# A minibinder against a CheW-like domain

One isoleucine distinguished this site on a CheW-like domain-containing protein from Desulfuromonas sp. Set in a strand, it offered its side chain to two helices of the starting 84-residue minibinder and its backbone to a hydrogen bond. Every structure and binding outcome here was computed, and none was measured.

Target sequence: MTAKVALLNFGGRDYSLPVDGIRHILQEPELFPLAGLCKGLAGVFLFSGEIVPMVSGDILADGETGGCGKNSYTIVYQSDYGSIGLPIEAAVRIVESQDGSFREATAEDESAVVSHFFQYREHNYPVLDIEKLLTLLSI

Starting binder: MILFLFRILKKLQKAAKYYAEEFVDDSDDDDEEEILKELIKLFSKIFDDGSYKSIDEDHYAGYDPEKNELYFKVKGKTFYIYLN

A model of the two together, with the target as the first chain:
Amino acid sequence: MTAKVALLNFGGRDYSLPVDGIRHILQEPELFPLAGLCKGLAGVFLFSGEIVPMVSGDILADGETGGCGKNSYTIVYQSDYGSIGLPIEAAVRIVESQDGSFREATAEDESAVVSHFFQYREHNYPVLDIEKLLTLLSI
Amino acid sequence: MILFLFRILKKLQKAAKYYAEEFVDDSDDDDEEEILKELIKLFSKIFDDGSYKSIDEDHYAGYDPEKNELYFKVKGKTFYIYLN
Repeated sequence: MTAKVALLNFGGRDYSLPVDGIRHILQEPELFPLAGLCKGLAGVFLFSGEIVPMVSGDILADGETGGCGKNSYTIVYQSDYGSIGLPIEAAVRIVESQDGSFREATAEDESAVVSHFFQYREHNYPVLDIEKLLTLLSI
Repeated sequence: MILFLFRILKKLQKAAKYYAEEFVDDSDDDDEEEILKELIKLFSKIFDDGSYKSIDEDHYAGYDPEKNELYFKVKGKTFYIYLN
């Protein structure tokens, strides 16, 4: 299977994300709050008999995420520790990785959760590193 | 710290499964899910106001700071989540 890349909006910013880690995409799953348990946690939801933590959409943002007019979706994404939920604000766009190119971040554009970029049709999408994102969910 | 979150979630799942299998005749995934929702709500109240919570003598939850562990009781069975 040719590797595919999802282009999506998380926390009001565009990212790219490997499709291989996507288990499912849900529309507005029922979210149960666990206030105070973990910073950056919006709550938990149930998927296929699992409790899945949903990352807060503002974990990386300054508080002005810019809404889109579409219904919210949640990506169920696998990680070394278990599945997580990523709330996204727009429809996911799937592209072939061979139609773009990857580069490593430079010292000027590296961040806590971005170490690579995916260049696609004259746009430069940071690659969201899920394992680094999870380090922001601290108790 | 991230192992901590997933450990809590896995213990909640285990407790709900145990309860459904032991105390609900012909239990299925829907029964397990309902029990899990109730446990999540109970557990959330501990974190929300930091206090011991009880629905009745058969259902309660709390935090033991000396052992650094969370606990909850569902239908006479007590489940522990060790936070270290």

That residue, target Ile51, lay against binder Leu9, Leu12 and Gln13 in helix 1 and Leu36 and Ile40 in helix 2. Helix 1 also reached target Pro53 and Tyr81, while helix 2 ran past target Phe32, Leu34 and Leu37. Each step modified the working design, the best obtained up to that point.

## Step 1: Isoleucine 2 to tyrosine

Judged against the starting binder, the isoleucine 2 to tyrosine variant had a predicted hold neither firmer nor looser. In helix 1, Ile2 had touched target Tyr81, Leu134 and Leu137, whereas tyrosine found no stable partner. The contacts did not explain why this loss was tolerated. Isoleucine stayed.

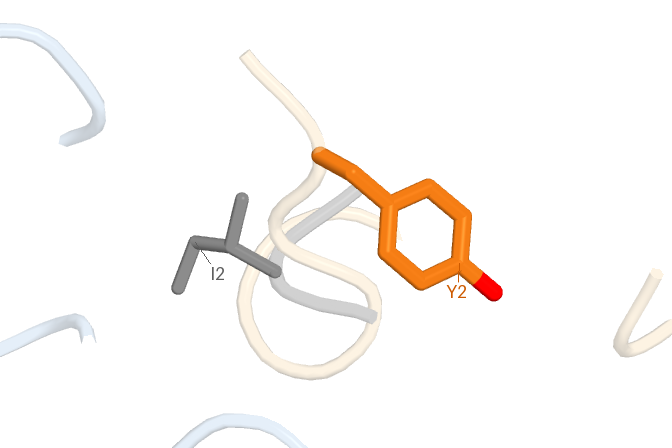
Isoleucine 2 to tyrosine, with the old binder overlaid on the new pose, the old side chain gray and the new orange; target residues, otherwise blue, are too distant to appear. In every panel, a dashed line is a polar contact in that particular model; the text counts only contacts that most of the models share.

## Step 2: Serine 44 to phenylalanine

Given serine 44 to phenylalanine, the binder was expected to bind no differently. This helix 2 position exchanged a hydrogen bond to the backbone of target Pro33 for packing against target Phe32, Leu34, Leu37 and Val44. Gain and loss may have balanced, and serine was retained.

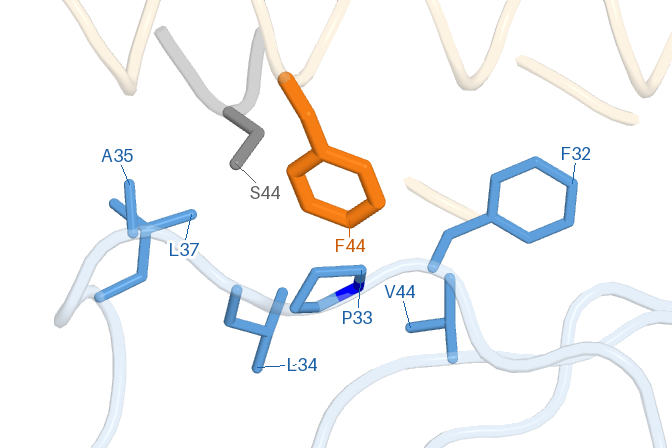
Serine 44 to phenylalanine, with target Phe32, Pro33, Leu34, Leu37 and Val44.

## Step 3: Methionine 1 to serine

The methionine 1 to serine variant was predicted to bind more strongly than the working design. Both residues, in the binder's opening loop, rested against target Ser138, and binder Lys37 lost its salt bridge to target Glu30. Nothing in these contacts accounted for the gain. Ser1 was carried forward.

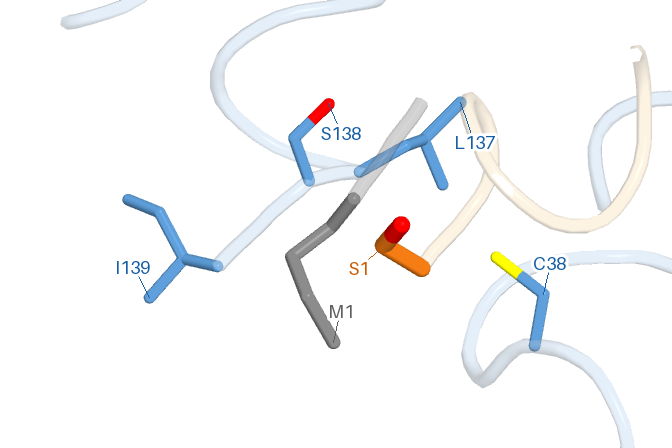
Methionine 1 to serine, with target Cys38, Leu137, Ser138 and Ile139.

## Step 4: Leucine 3 to phenylalanine, leucine 36 to tyrosine, phenylalanine 47 to lysine

When leucine 3 to phenylalanine, leucine 36 to tyrosine and phenylalanine 47 to lysine were combined, predicted affinity fell sharply. Binder Phe3 still met target Tyr81, but Tyr36 lost target Ile51, keeping only Leu46. Lys47 gave up target Leu37 and merely grazed Ala35. Binder Leu5 and Ile8 also left target Leu37, and binder Leu9 left target Ile51. Nonpolar packing thus seemed disturbed along both helices, though no single substitution could be blamed. All were discarded.

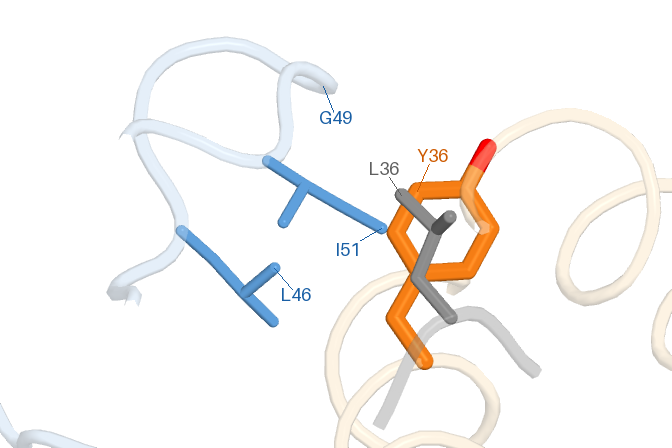
Leucine 36 to tyrosine, with target Leu46, Gly49 and Ile51.

## Step 5: Phenylalanine 47 to valine

Under phenylalanine 47 to valine, modelled binding was essentially unaffected. The smaller side chain still reached target Leu37 from helix 2, and binder Phe43 joined it there, suggesting that the ring was dispensable. The working design was unchanged.

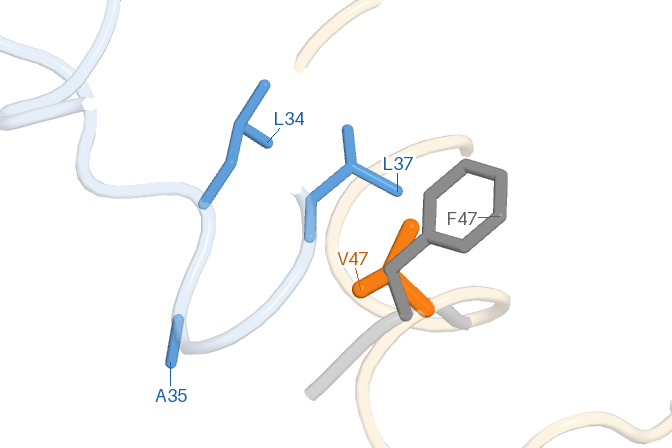
Phenylalanine 47 to valine, with target Leu34, Ala35 and Leu37.

## Step 6: Lysine 41 to glutamine, phenylalanine 47 to aspartate

Once lysine 41 to glutamine and phenylalanine 47 to aspartate were introduced, predicted binding became neither tighter nor weaker. In helix 2, Gln41 settled against target Phe32, which lysine had only brushed. Asp47 made no lasting contact, but binder Phe43 moved onto target Leu37, perhaps compensating. Neither substitution was kept.

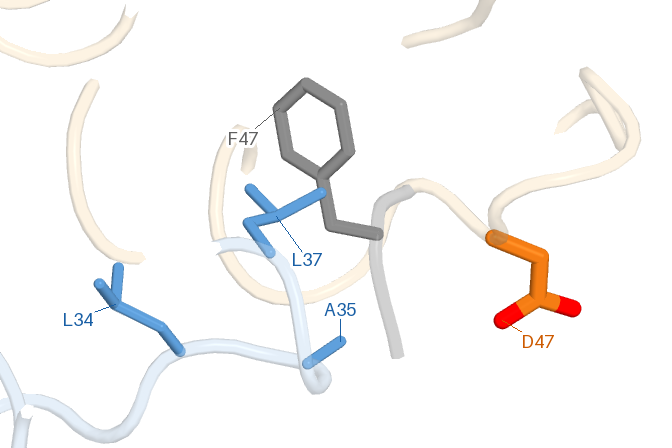
Phenylalanine 47 to aspartate, with target Leu34, Ala35 and Leu37.

## Step 7: Leucine 3 to phenylalanine, leucine 9 to glutamine

Against the working design, the variant with leucine 3 to phenylalanine and leucine 9 to glutamine had a looser predicted hold. Phe3 added target Ser138 to its contact with Tyr81. Gln9 lost target Pro53, although it reached Glu50 and hydrogen-bonded to the Ile51 backbone. Stripping water from an amide in nonpolar surroundings may have cost more than that bond repaid, but the two substitutions were not separated. Both were dropped.

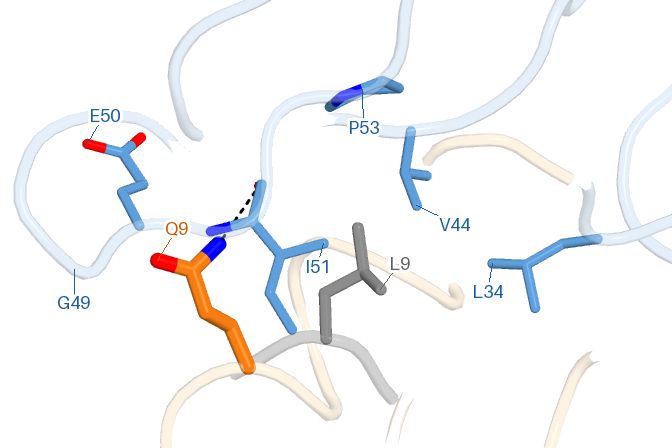
Leucine 9 to glutamine, with target Val44, Glu50, Ile51 and Pro53.

## Step 8: Leucine 9 to phenylalanine, phenylalanine 79 to isoleucine

Given leucine 9 to phenylalanine and phenylalanine 79 to isoleucine, the binder was expected to bind better. Phe9 preserved leucine's contacts with target Ile51 and Pro53 and extended to Val44, plausibly covering this hydrophobic patch more fully. Binder position 79, in strand 3, had no stable target contact before or after, though an indirect contribution remained possible. Both entered the working design.

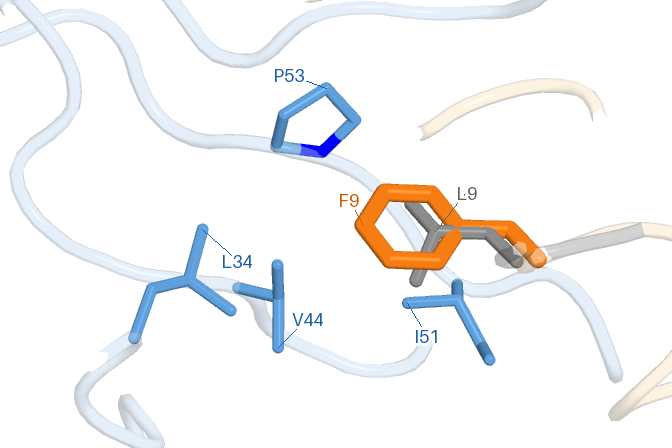
Leucine 9 to phenylalanine, with target Leu34, Val44, Ile51 and Pro53.

## Step 9: Phenylalanine 9 to tyrosine, lysine 10 to tyrosine

The variant carrying phenylalanine 9 to tyrosine and lysine 10 to tyrosine was predicted to bind less strongly. Tyr9 met the same target residues as phenylalanine, while Tyr10 lost lysine's faint contact with target Tyr81. A hydroxyl may have been unwelcome on the nonpolar patch, but the contacts did not settle the cause. The pair was set aside.

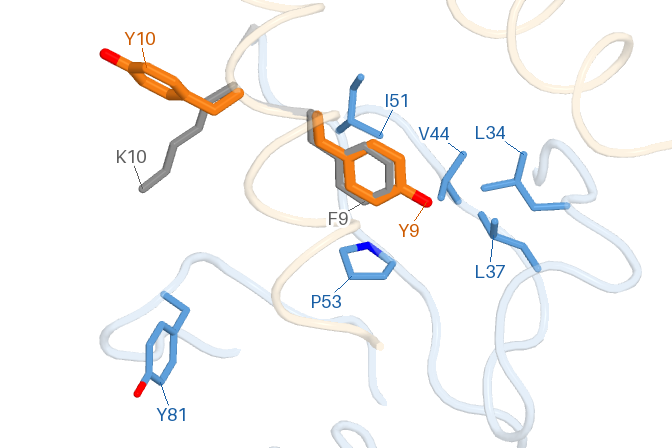
Phenylalanine 9 to tyrosine and lysine 10 to tyrosine, with target Val44, Ile51, Pro53 and Tyr81.

## Step 10: Lysine 41 to arginine, phenylalanine 47 to valine

When lysine 41 to arginine and phenylalanine 47 to valine were put in, computed affinity held. Arg41 lay against target Phe32 and Val47 against target Leu37, as their predecessors had. Conserving charge at one position and nonpolar character at the other probably left little to distinguish the designs. Neither was adopted.

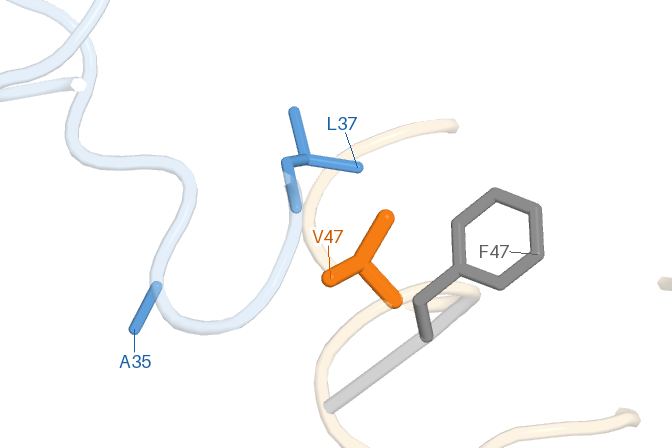
Phenylalanine 47 to valine, with target Ala35 and Leu37.

## Step 11: Phenylalanine 6 to tyrosine, lysine 10 to glutamate, phenylalanine 47 to leucine

Under phenylalanine 6 to tyrosine, lysine 10 to glutamate and phenylalanine 47 to leucine, predicted binding was about the same. In helix 1, Tyr6 kept most of the old ring's packing, losing target Ile84 but gaining a hydrogen bond to the backbone of target Ser83. Glu10 made no stable contact, and Leu47 touched target Leu34 as well as Leu37. The added interactions brought no net benefit, so the working design stood.

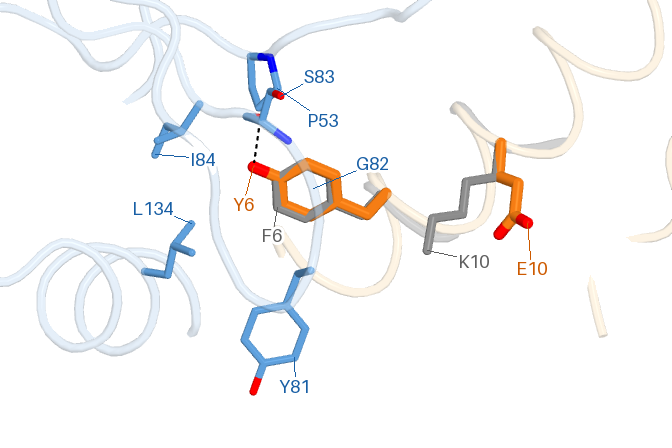
Phenylalanine 6 to tyrosine and lysine 10 to glutamate, with target Pro53, Tyr81, Gly82, Ser83 and Ile84.

## Step 12: Leucine 3 to tyrosine, phenylalanine 47 to valine, aspartate 48 to asparagine

Once leucine 3 to tyrosine, phenylalanine 47 to valine and aspartate 48 to asparagine were introduced, the design became a tighter predicted binder. Where Leu3 had met only target Tyr81, Tyr3 also reached Leu134 and Ser138 on a target helix. Val47 touched target Leu34 and Leu37. Asp48 had scarcely reached target Ala35, but Asn48 hydrogen-bonded to the target backbone at Pro33 and Ala35; an amide can donate to a carbonyl, as a carboxylate cannot. Binder Glu33 also gained a bond to the backbone of target Gly49.

Valine alone had been neutral, which pointed toward Tyr3, Asn48 or both. All three were carried forward.

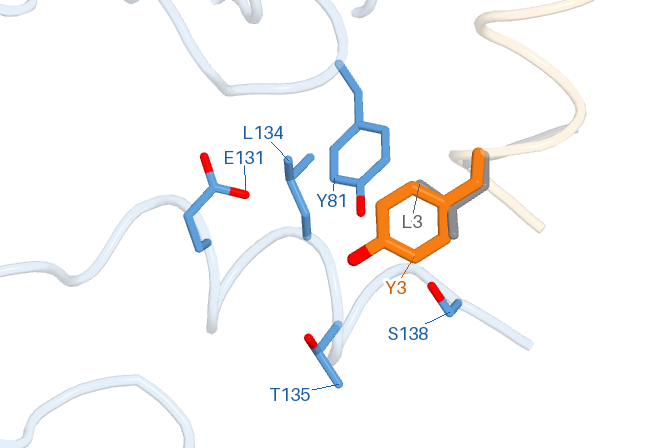
Leucine 3 to tyrosine, with target Tyr81, Glu131, Leu134, Thr135 and Ser138.

## Step 13: Glutamine 13 to histidine, glutamate 33 to leucine, leucine 36 to alanine

With glutamine 13 to histidine, glutamate 33 to leucine and leucine 36 to alanine, the modelled hold was looser than the working design's. His13 bonded to the target backbone at Gly49 instead of Ile51. Leu33 traded glutamate's hydrogen bond for contact with target Leu46, and Ala36 fell short of target Gly49 and Ile51. Any of these changes could have weakened the grip on that strand, and none was retained.

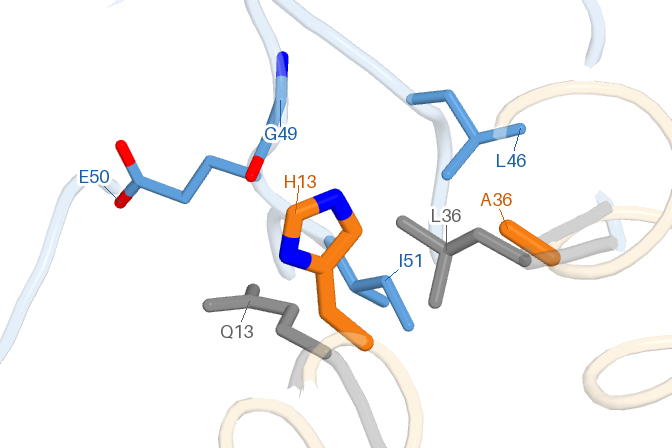
Glutamine 13 to histidine and leucine 36 to alanine, with target Leu46, Gly49, Glu50 and Ile51.

## Step 14: Phenylalanine 9 to valine

Given phenylalanine 9 to valine, the binder was expected to bind worse. Valine reached target Ile51 but neither Val44 nor Pro53, and new contacts from binder Leu5 apparently did not make up the difference. Made alone, this substitution suggested that position 9 needed size as well as hydrophobicity. Phenylalanine stayed.

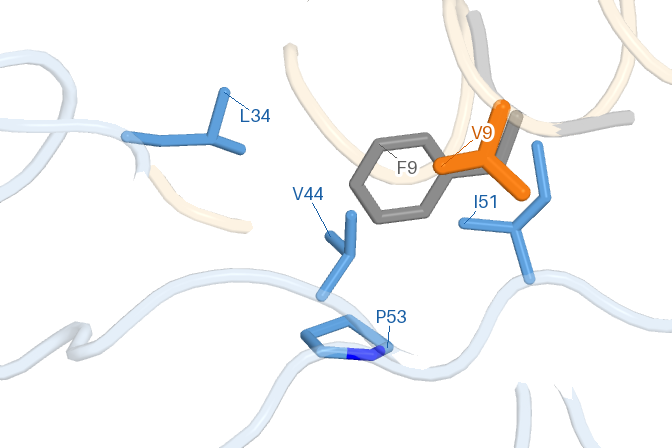
Phenylalanine 9 to valine, with target Leu34, Val44, Ile51 and Pro53.

## Step 15: Phenylalanine 9 to tyrosine, valine 47 to methionine

The variant with phenylalanine 9 to tyrosine and valine 47 to methionine was computed to bind less strongly. Tyr9 kept the ring's partners and added target Leu34, which position 47 lost. Binder Glu33 and Leu36 both parted from target Gly49. This second decline with Tyr9 strengthened the suspicion against its hydroxyl, although neither step isolated it. Both substitutions were rejected.

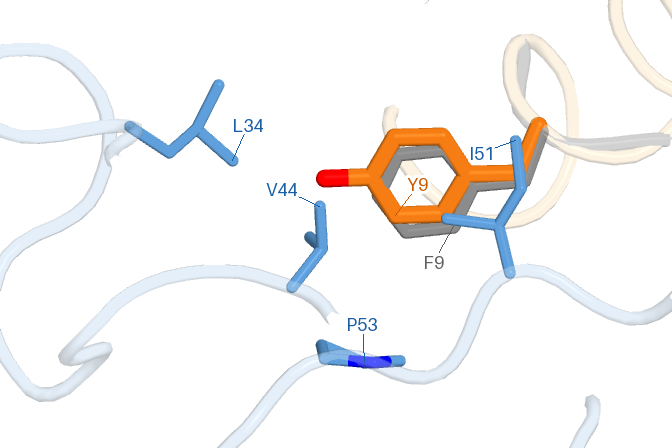
Phenylalanine 9 to tyrosine, with target Leu34, Val44, Ile51 and Pro53.

## Step 16: Isoleucine 40 to alanine

When isoleucine 40 to alanine was put into helix 2, predicted affinity rose. Alanine kept target Phe32 but surrendered Val44 and Ile51. Meanwhile binder Ile2 gained target Leu41 and Ser138, and binder Ser44 gained target Phe32. The local losses did not explain the improvement; possibly the smaller residue relieved crowding near binder Phe9, which also touched target Val44 and Ile51. Ala40 was kept.

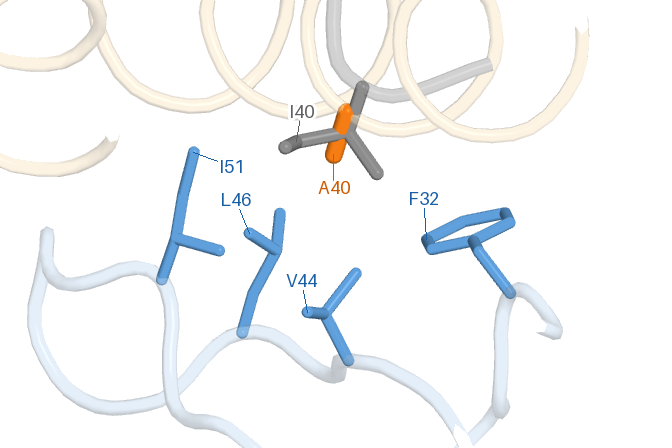
Isoleucine 40 to alanine, with target Phe32, Val44, Leu46 and Ile51.

## The resulting design

The design from step 16 was the best overall, carrying Ser1, Tyr3, Phe9, Ala40, Val47, Asn48 and Ile79. It was predicted to bind far better than the starting binder, with a confidently modelled interface.

Final binder: SIYFLFRIFKKLQKAAKYYAEEFVDDSDDDDEEEILKELAKLFSKIVNDGSYKSIDEDHYAGYDPEKNELYFKVKGKTIYIYLN

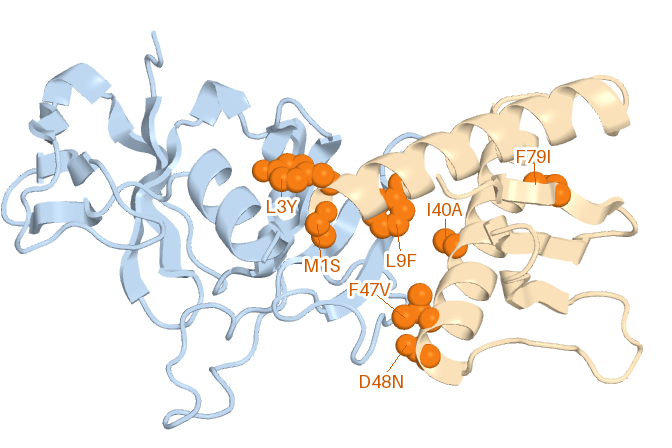
The final complex, with the target pale blue, the binder pale orange and side chains that differ from the start as orange spheres.

## What the target wanted

In helix 1, the predictions favored phenylalanine at position 9, over target Val44, Ile51 and Pro53. Valine there was worse, as was every combination containing glutamine or tyrosine at that position. An aromatic residue at binder position 6 covered target Pro53 and Tyr81, and Tyr3, adopted within a group, extended the interface toward target Leu134 and Ser138. Just ahead of the helix, serine was preferred to methionine, for no evident reason.

In helix 2, the predictions favored small alanine over isoleucine at position 40, at least with Phe9 present, and a combination that placed asparagine at position 48 against the target's loop backbone. Binder positions 41, 44 and 47 tolerated varied side chains, and extra contacts alone promised no gain. Every variant replacing binder Leu36 or Gln13 lost predicted affinity, though always alongside other substitutions. The predictions therefore favored leaving both in place around target Ile51, with leucine against its side chain and glutamine bonded to its backbone.